Client: The target is a bacterial BolA-like protein.

Target sequence: MSAEAIAKQIHDSVLDKIPDAKVEVEIGSPGHYSIAVTSTVFEGKSLVAKQRLVYSAISHLMGGDDAPLHAVDRLLTNVPE

Starting minibinder: MKRRLTADEVNELLQVLDIIRSIQADEAEGNRDDAEAKEQFVSVGKRYKGRIEEILPRLDEEDLDEDTRELVREVRRFLERAERYERD

Backbone model:
Amino acid sequence: MSAEAIAKQIHDSVLDKIPDAKVEVEIGSPGHYSIAVTSTVFEGKSLVAKQRLVYSAISHLMGGDDAPLHAVDRLLTNVPE
Amino acid sequence: MKRRLTADEVNELLQVLDIIRSIQADEAEGNRDDAEAKEQFVSVGKRYKGRIEEILPRLDEEDLDEDTRELVREVRRFLERAERYERD
């Protein structure tokens, strides 16, 4: 599976969990991605709670030796303007 | 120098826990036997122990919110289990 296909899976997985999100996925080194998610869902949540929510959306892509999402180099969880 | 977790540090800790959860799920589904799961658990522990030990002692535990306290507790439990497996 190509890095672009994996980035699309990440993007789609986050949108599936957080339908109003604006999602940006940056491809890094092989298996490494950076993710920025903007959504009103983050309003009033702690830093940990915001990031747990995103991880809940993508955890099926992570873990194991064969996982397409090997590492999240940076995770940003923004509230819209 | 006691402080709160940064966003990068939270990401690093959650990533470790997500990897662990995947190992456990594969084992429960029969896709990984007990010996393999134990070896992977130890490997993750060796890979991340140094970084976790840099992050956790710097935290002001009286200033942590409940979500952060739970995260720290989960990571400590992981390290304790990984060390036990390594000794065996």
């Amino acid at each position: 599976m190509s890095a672009e296909a994996i980035a699309k899976q990440i993007h789609d997985s986050v949108l599936d969990k957080i339908p109003d999100a604006k999602v940006e996925v940056e491809i890094g080194s092989p298996g490494h991605y950076s993710i920025a998610v903007t959504s009103t869902v983050f309003e009033g949540k702690s830093l940990v709670a915001k990031q747990r929510l995103v991880y809940s959306a993508i955890s099926h892509l992570m873990g194991g030796d064969d996982a397409p999402l090997h590492a999240v180099d940076r995770l940003l969880t923004n509230v819209p303007e | 120098m006691k402080r709160r977790l940064t966003a990068d540090e939270v990401n690093e800790l959650l990533q470790v826990l997500d990897i662990i959860r995947s190992i456990q799920a594969d084992e429960a589904e029969g896709n990984r036997d007990d010996a393999e799961a134990k070896e992977q658990f130890v490997s993750v522990g060796k890979r991340y122990k140094g970084r976790i030990e840099e992050i956790l002692p710097r935290l002001d535990e009286e200033d942590l919110d409940e979500d952060t306290r739970e995260l720290v507790r989960e990571v400590r439990r992981f390290l304790e289990r990984a060390e036990r497996y390594e000794r065996d």

Consultant: The structures and binding outcomes are all computed predictions, with no affinity measurements behind them.

Client: What does D8N do in the binder's first helix?

Consultant: By the model, the variant is about as likely to bind as the starting design. Binder Asp8 forms a salt bridge with target Arg74, whereas neutral Asn only grazes target Asp73. That bridge seems dispensable, and the starting design remains the current lead.

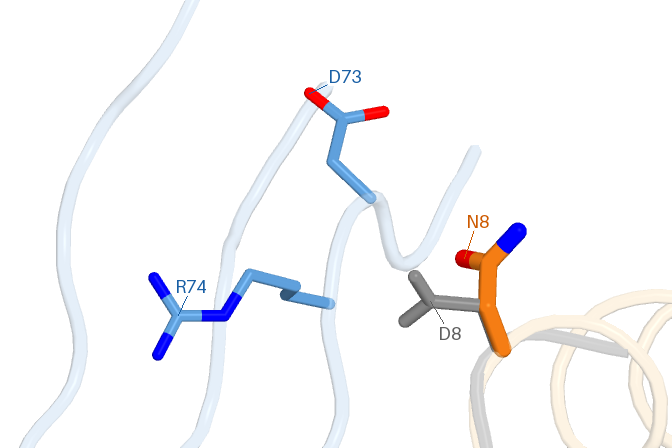
D8N near target Asp73 and Arg74, with the old side chain gray, the new one orange and target residues blue. Each close-up shows one of several predicted models, with close polar atoms joined by dashes; the description keeps to bonds found in a majority of the models.

Client: And L71M, in the third helix?

Consultant: The predicted chance of binding holds steady, so Leu stays. Both hydrophobic side chains rest against target Val48. Elsewhere, binder Ile19 and Thr68 pick up contacts with target Gly63 and Val48 respectively, while binder Asn11 loses a backbone hydrogen bond to target Tyr55.

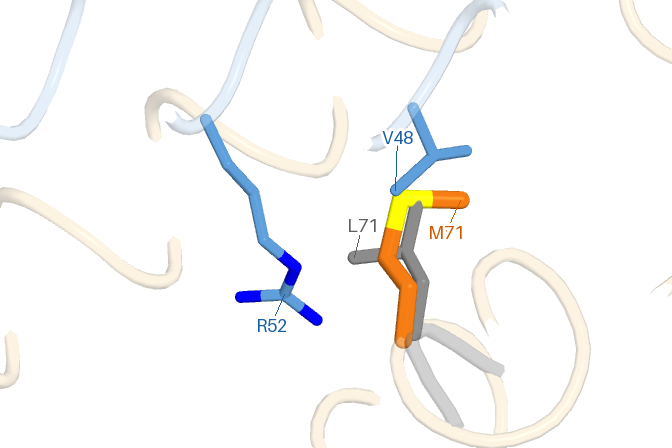
L71M beside target Val48 and Arg52.

Client: What about Q15N+T68N, in the first and third helices?

Consultant: This variant is much less likely to bind, by the model, and is dropped. Binder Gln15 lies against target Tyr55, Met62, Ala71 and Val72 and hydrogen-bonds to the Val72 backbone. Asn, one carbon shorter, keeps only the hydrogen bond, and binder Asn11 loses contact with target Leu75. Position 68 merely brushes target Val48 either way. I suspect the lost packing, though the pair prevents assigning blame.

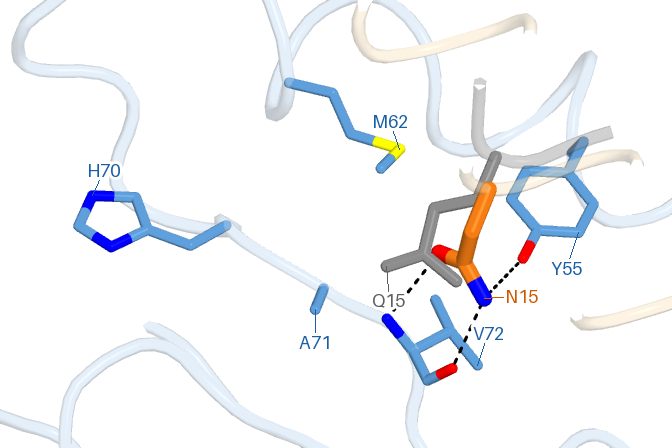
Q15N among target Tyr55, Met62, His70, Ala71 and Val72.

Client: How does Q15F compare?

Consultant: The model finds binding about as likely as for the current lead, which keeps Gln. Phe cannot hydrogen-bond through its side chain, but it covers the same four target residues plus His70, and binder Ile19 reaches target Gly63. Broader packing may offset the missing bond.

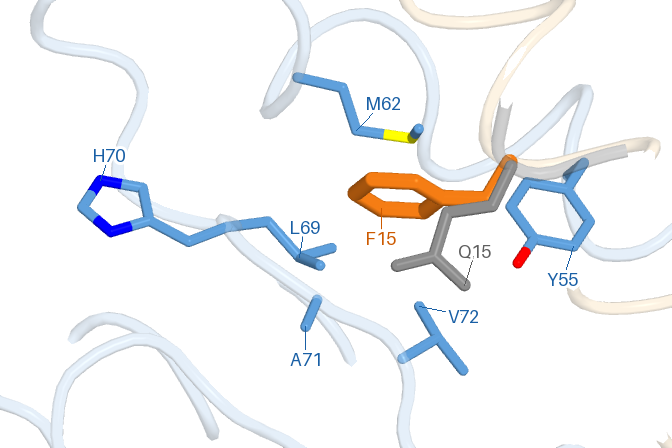
Q15F with target Tyr55, Met62, His70, Ala71 and Val72.

Client: What happens with N11E+L71K?

Consultant: Binding becomes far less likely in the prediction, and the pair is discarded. Binder Asn11 normally hydrogen-bonds with target Gln51, Tyr55 and the Val72 backbone, and touches Leu75. Glu lacks its side-chain hydrogen-bond donor, while Lys71 would bring a charge to the target's hydrophobic Val48. Either could be responsible, and the variant has no reliable docked position to inspect.

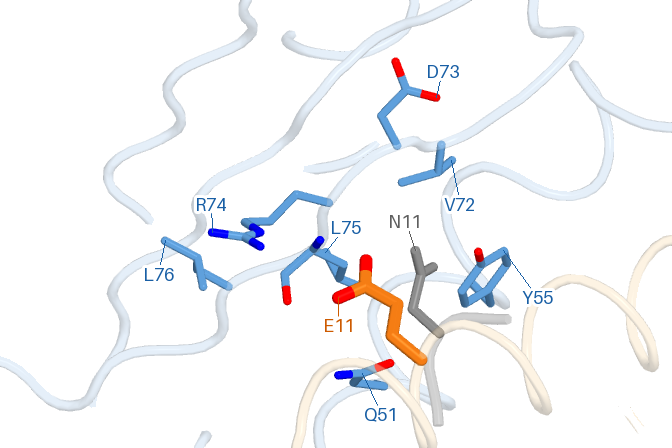
N11E laid onto the earlier design's pose, near target Gln51, Tyr55, Val72 and Leu75.

Client: And V10Y+E70Q?

Consultant: By the model, this variant is far less likely to bind, so the current lead stands. Binder Val10, in the first helix, nestles against target Leu47, Val48 and Gln51, while binder Glu70, in the third, only skims target Arg52. The variant cannot be placed with confidence. Crowding by the large Tyr ring is plausible, but it is not tested alone.

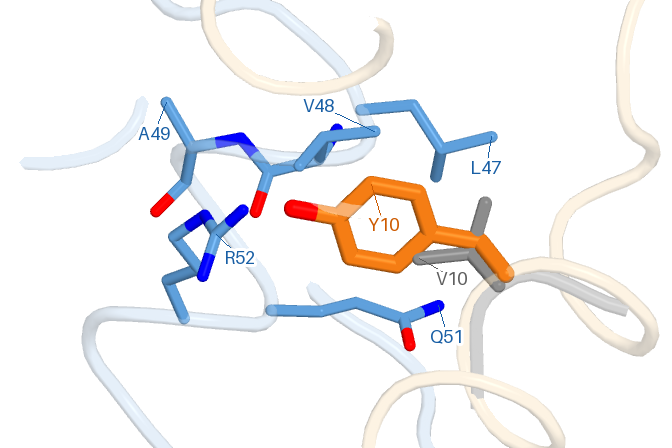
V10Y laid onto the earlier design's pose, near target Leu47, Val48, Gln51 and Arg52.

Client: What does D8T give?

Consultant: The modelled likelihood of binding is essentially unchanged, and Asp stays. Thr gives up the salt bridge to target Arg74 and makes no lasting contact instead. Together with D8N, this suggests that the interface depends little on that charge.

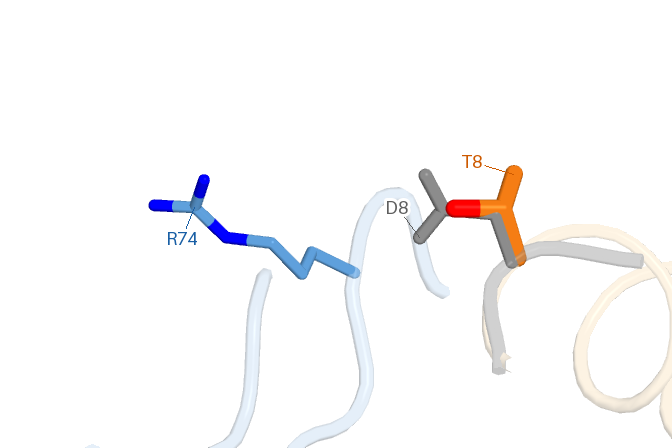
D8T near target Arg74.

Client: How about L14P, within the first helix?

Consultant: The model makes it much less likely to bind, and it is set aside. Binder Leu14 sits against target Gln51, Arg52 and Tyr55, whereas the Pro variant finds no dependable binding position. Pro has less reach and lacks the backbone NH that a helix needs, so it probably disturbs both the packing and the helix.

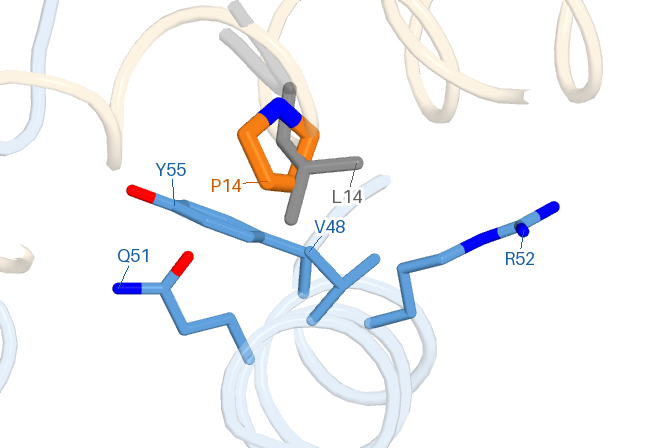
L14P facing target Val48, Gln51, Arg52 and Tyr55.

Client: And D18T, a turn further along?

Consultant: This variant is more likely to bind, by the model, and becomes the current lead. Binder Asp18 touches target Tyr55 and Ser59, and Thr keeps both while adding Met62. Binder Ile19 now meets target Met62 and Gly63, and binder Ser22 hydrogen-bonds to the target's Ser59 backbone. An uncharged side chain with a methyl group probably suits this partly hydrophobic patch better than a carboxylate, which is costly to pull out of water.

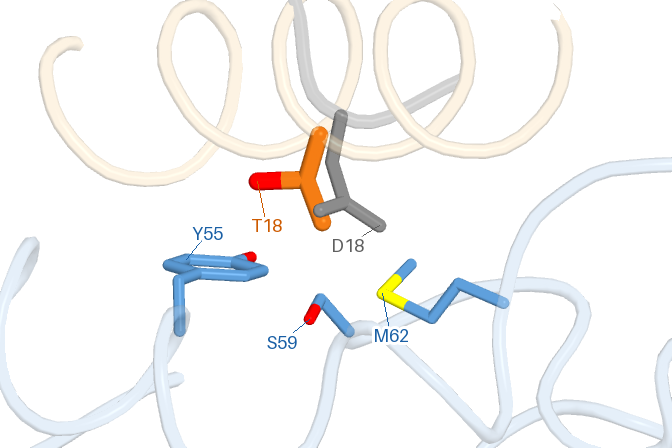
D18T against target Tyr55, Ser59 and Met62.

Client: What comes of V16A+S43K?

Consultant: Binding is predicted to be more likely, so both substitutions join D18T in the current lead. Binder position 16, in the first helix, has no sustained target contact as Val or Ala. In the second helix, Ser43 has none either, but the long, positive Lys reaches target Asp65, lying against it and forming a salt bridge. Binder Gln40 also gains a hydrogen bond to that residue's backbone. The charge pair is an attractive explanation, although neither substitution is tried separately.

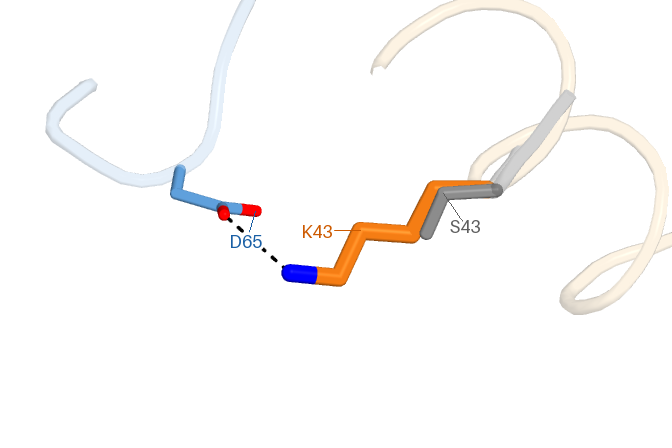
S43K beside target Asp65.

Client: What about S22L, in the first helix?

Consultant: By the model, it is less likely to bind, so Ser stays. Leu trades the hydrogen bond to the target's Ser59 backbone for packing against Ser59, Met62 and Gly63. Binder Gln15 regains contact with target Met62, but binder Ile19 loses target Gly63, and binder Ile23 loses Gly63 and Gly64. The bulkier residue may hold that loop away from its neighbours.

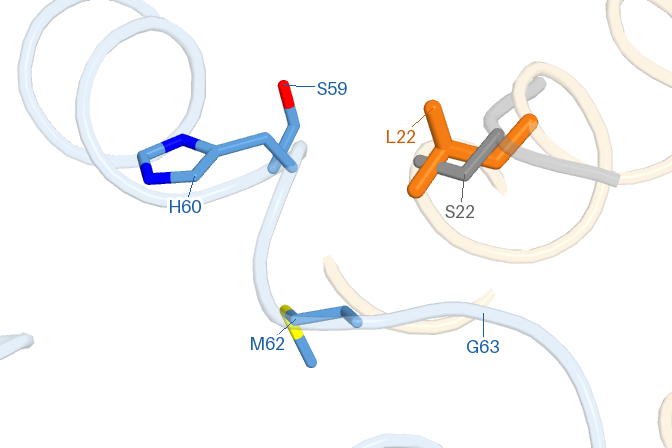
S22L near target Ser59, His60, Met62 and Gly63.

Client: And E39R, in the second helix?

Consultant: The variant is neither more nor less likely to bind in the model, and is not kept. Binder Glu39 makes no stable contact, while Arg forms a salt bridge with target Asp65. However, binder Glu36 now sits near that same negative charge. Repulsion may cancel the gain, or Asp65 may be adequately served by binder Lys43.

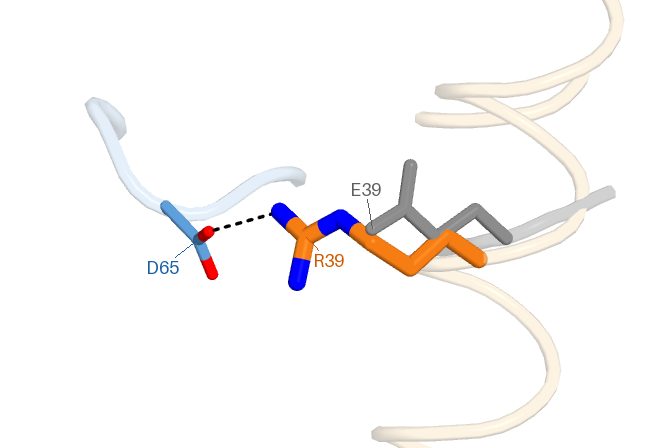
E39R near target Asp65.

Client: How does Q15V fare?

Consultant: Its predicted chance of binding falls, and Gln remains. In the current lead, binder Gln15 touches target Tyr55 and Ala71 and hydrogen-bonds to the Val72 backbone. Val retains only Tyr55. Binder Asn11 and Arg47 also lose backbone hydrogen bonds with target Tyr55 and His70 respectively, and binder Asp67 loses packing against target Ser46. Given the Asn and Phe variants, reach seems to matter more here than hydrophobicity alone.

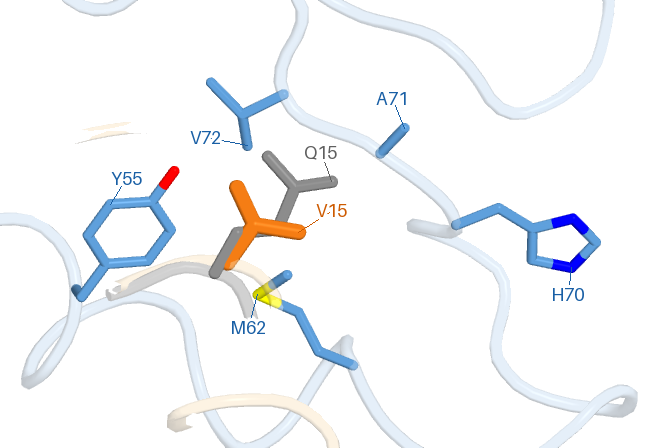
Q15V among target Tyr55, Met62, His70, Ala71 and Val72.

Client: What does E61A do, in a binder loop?

Consultant: It leaves binding about as likely, by the model, and the current lead is unchanged. Neither Glu nor Ala engages the target, which fits the lack of effect.

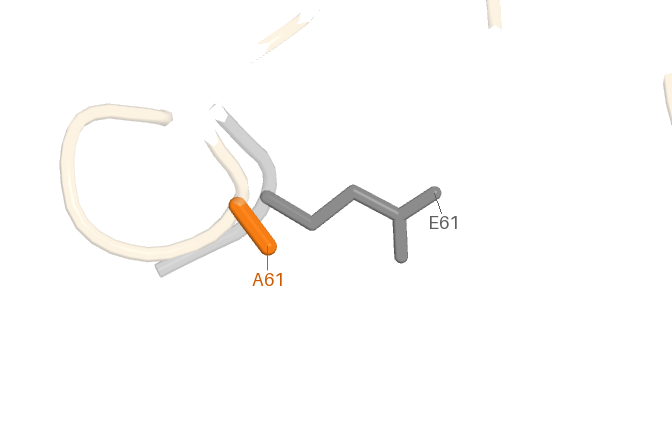
E61A, with no target residue close enough to be drawn.

Client: And S22L+A35R?

Consultant: The model rates this variant less likely to bind, so it is left behind. Binder position 35, in the second helix, stays clear of the target as Ala or Arg. Leu22 touches target Met62 and Gly63, but the Ser59 hydrogen bond disappears again, as do the contacts of binder Ile19 and Ile23 with the glycines. The resemblance to S22L alone suggests that Arg35 contributes little.

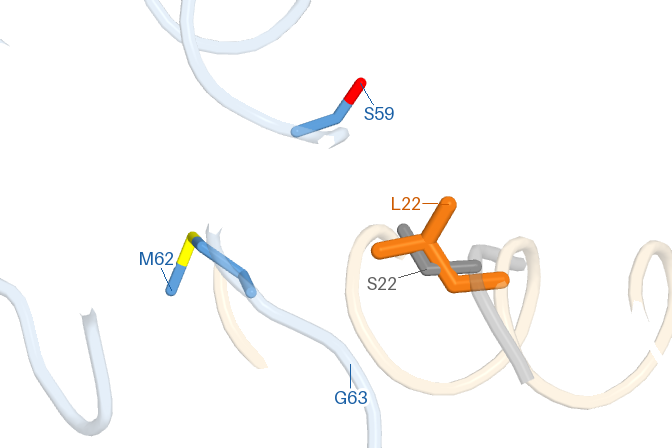
S22L, from S22L+A35R, near target Ser59, Met62 and Gly63.

Client: What about S22L+R47E?

Consultant: That variant is far less likely to bind, by the model, and is rejected. Leu22 brings the same losses as before. In the second helix, binder Arg47 lies against target His70 and hydrogen-bonds to its side chain and backbone, but Glu keeps none of this. Since the decline exceeds that of S22L alone, Arg47 probably matters, supplying length and hydrogen-bond donors that Glu lacks.

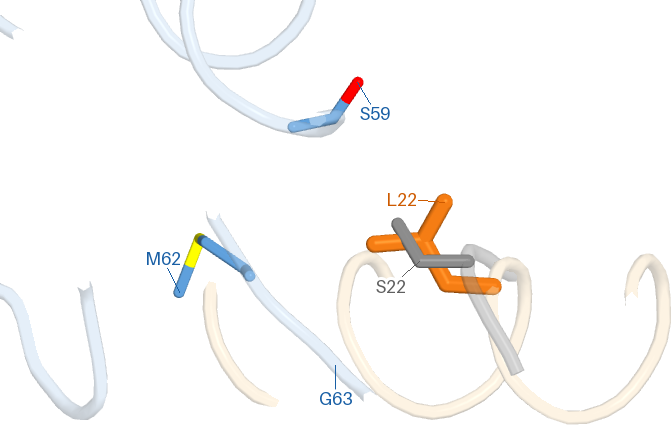
S22L, from S22L+R47E, near target Ser59, Met62 and Gly63.

Client: And D8W+I23H, both in the first helix?

Consultant: Predicted binding is much less likely, so neither is adopted. Binder Asp8 only grazes target Arg74 in the current lead, and Trp only grazes Asp73. Binder Ile23 covers target Gly63 and Gly64, whereas His touches just Gly64 and hydrogen-bonds to its backbone. Binder Gln40 loses its hydrogen bonds to target Asp65, and binder Asn11 loses one to target Tyr55. Earlier tolerance at position 8 points toward His23, but Trp is much larger than Asn or Thr and could contribute.

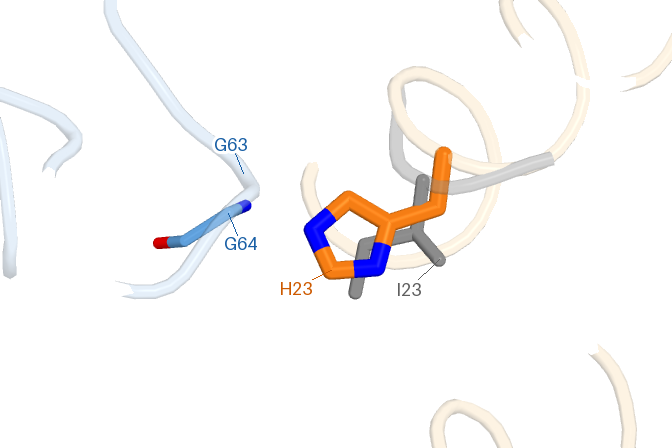
I23H beside target Gly63 and Gly64.

Client: What does E66D+E70D do, in the third helix?

Consultant: By the model, it is about as likely to bind, and the current lead holds. Both substitutions shorten a side chain while keeping its charge. Binder position 66 remains out of contact, and position 70 still just brushes target Arg52.

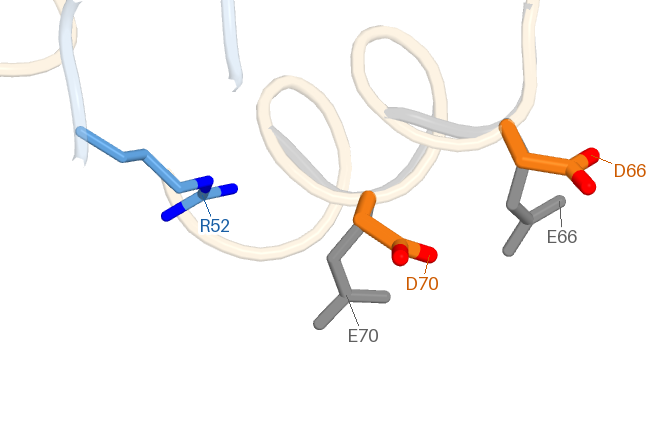
E70D and E66D, with target Arg52.

Client: Which design is best overall?

Consultant: The one carrying V16A+D18T+S43K. By the model, it is far more likely to bind than the starting design, and its interface is confidently predicted.

Final sequence: MKRRLTADEVNELLQALTIIRSIQADEAEGNRDDAEAKEQFVKVGKRYKGRIEEILPRLDEEDLDEDTRELVREVRRFLERAERYERD

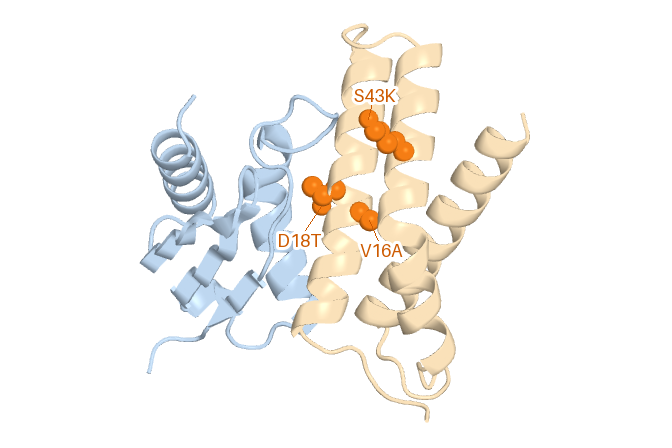
The whole final complex, with the target pale blue, the binder pale orange and the substituted side chains as orange spheres.

Client: So what does this target want from a binder?

Consultant: The predictions favor an intact first helix laid against target Leu47, Val48, Gln51, Arg52 and Tyr55, with a compact hydrophobe at binder position 10, a hydrogen-bonding Asn at 11 and Leu at 14. Position 15 needs the reach of Gln or Phe, and uncharged Thr suits 18. Small, polar Ser22 bonds to the target's Ser59 backbone, while Ile19 and Ile23 cover the loop from Met62 to Gly64.

From the second helix, the favored design offers Gln40 and positive Lys43 to target Asp65, and Arg47 to target His70. From the third, Leu or Met at 71 covers target Val48, while Asp67 and Glu74, both untested, pair with target Ser46 and Arg52.

The predictions argue against Pro at 14, short side chains at 15, Leu at 22 and probably Glu at 47. Tyr10, Glu11, Lys71 and His23 are suspect, but appear only in pairs. Salt bridges are no guarantee either, since removing one at 8 or adding one at 39 makes little predicted difference.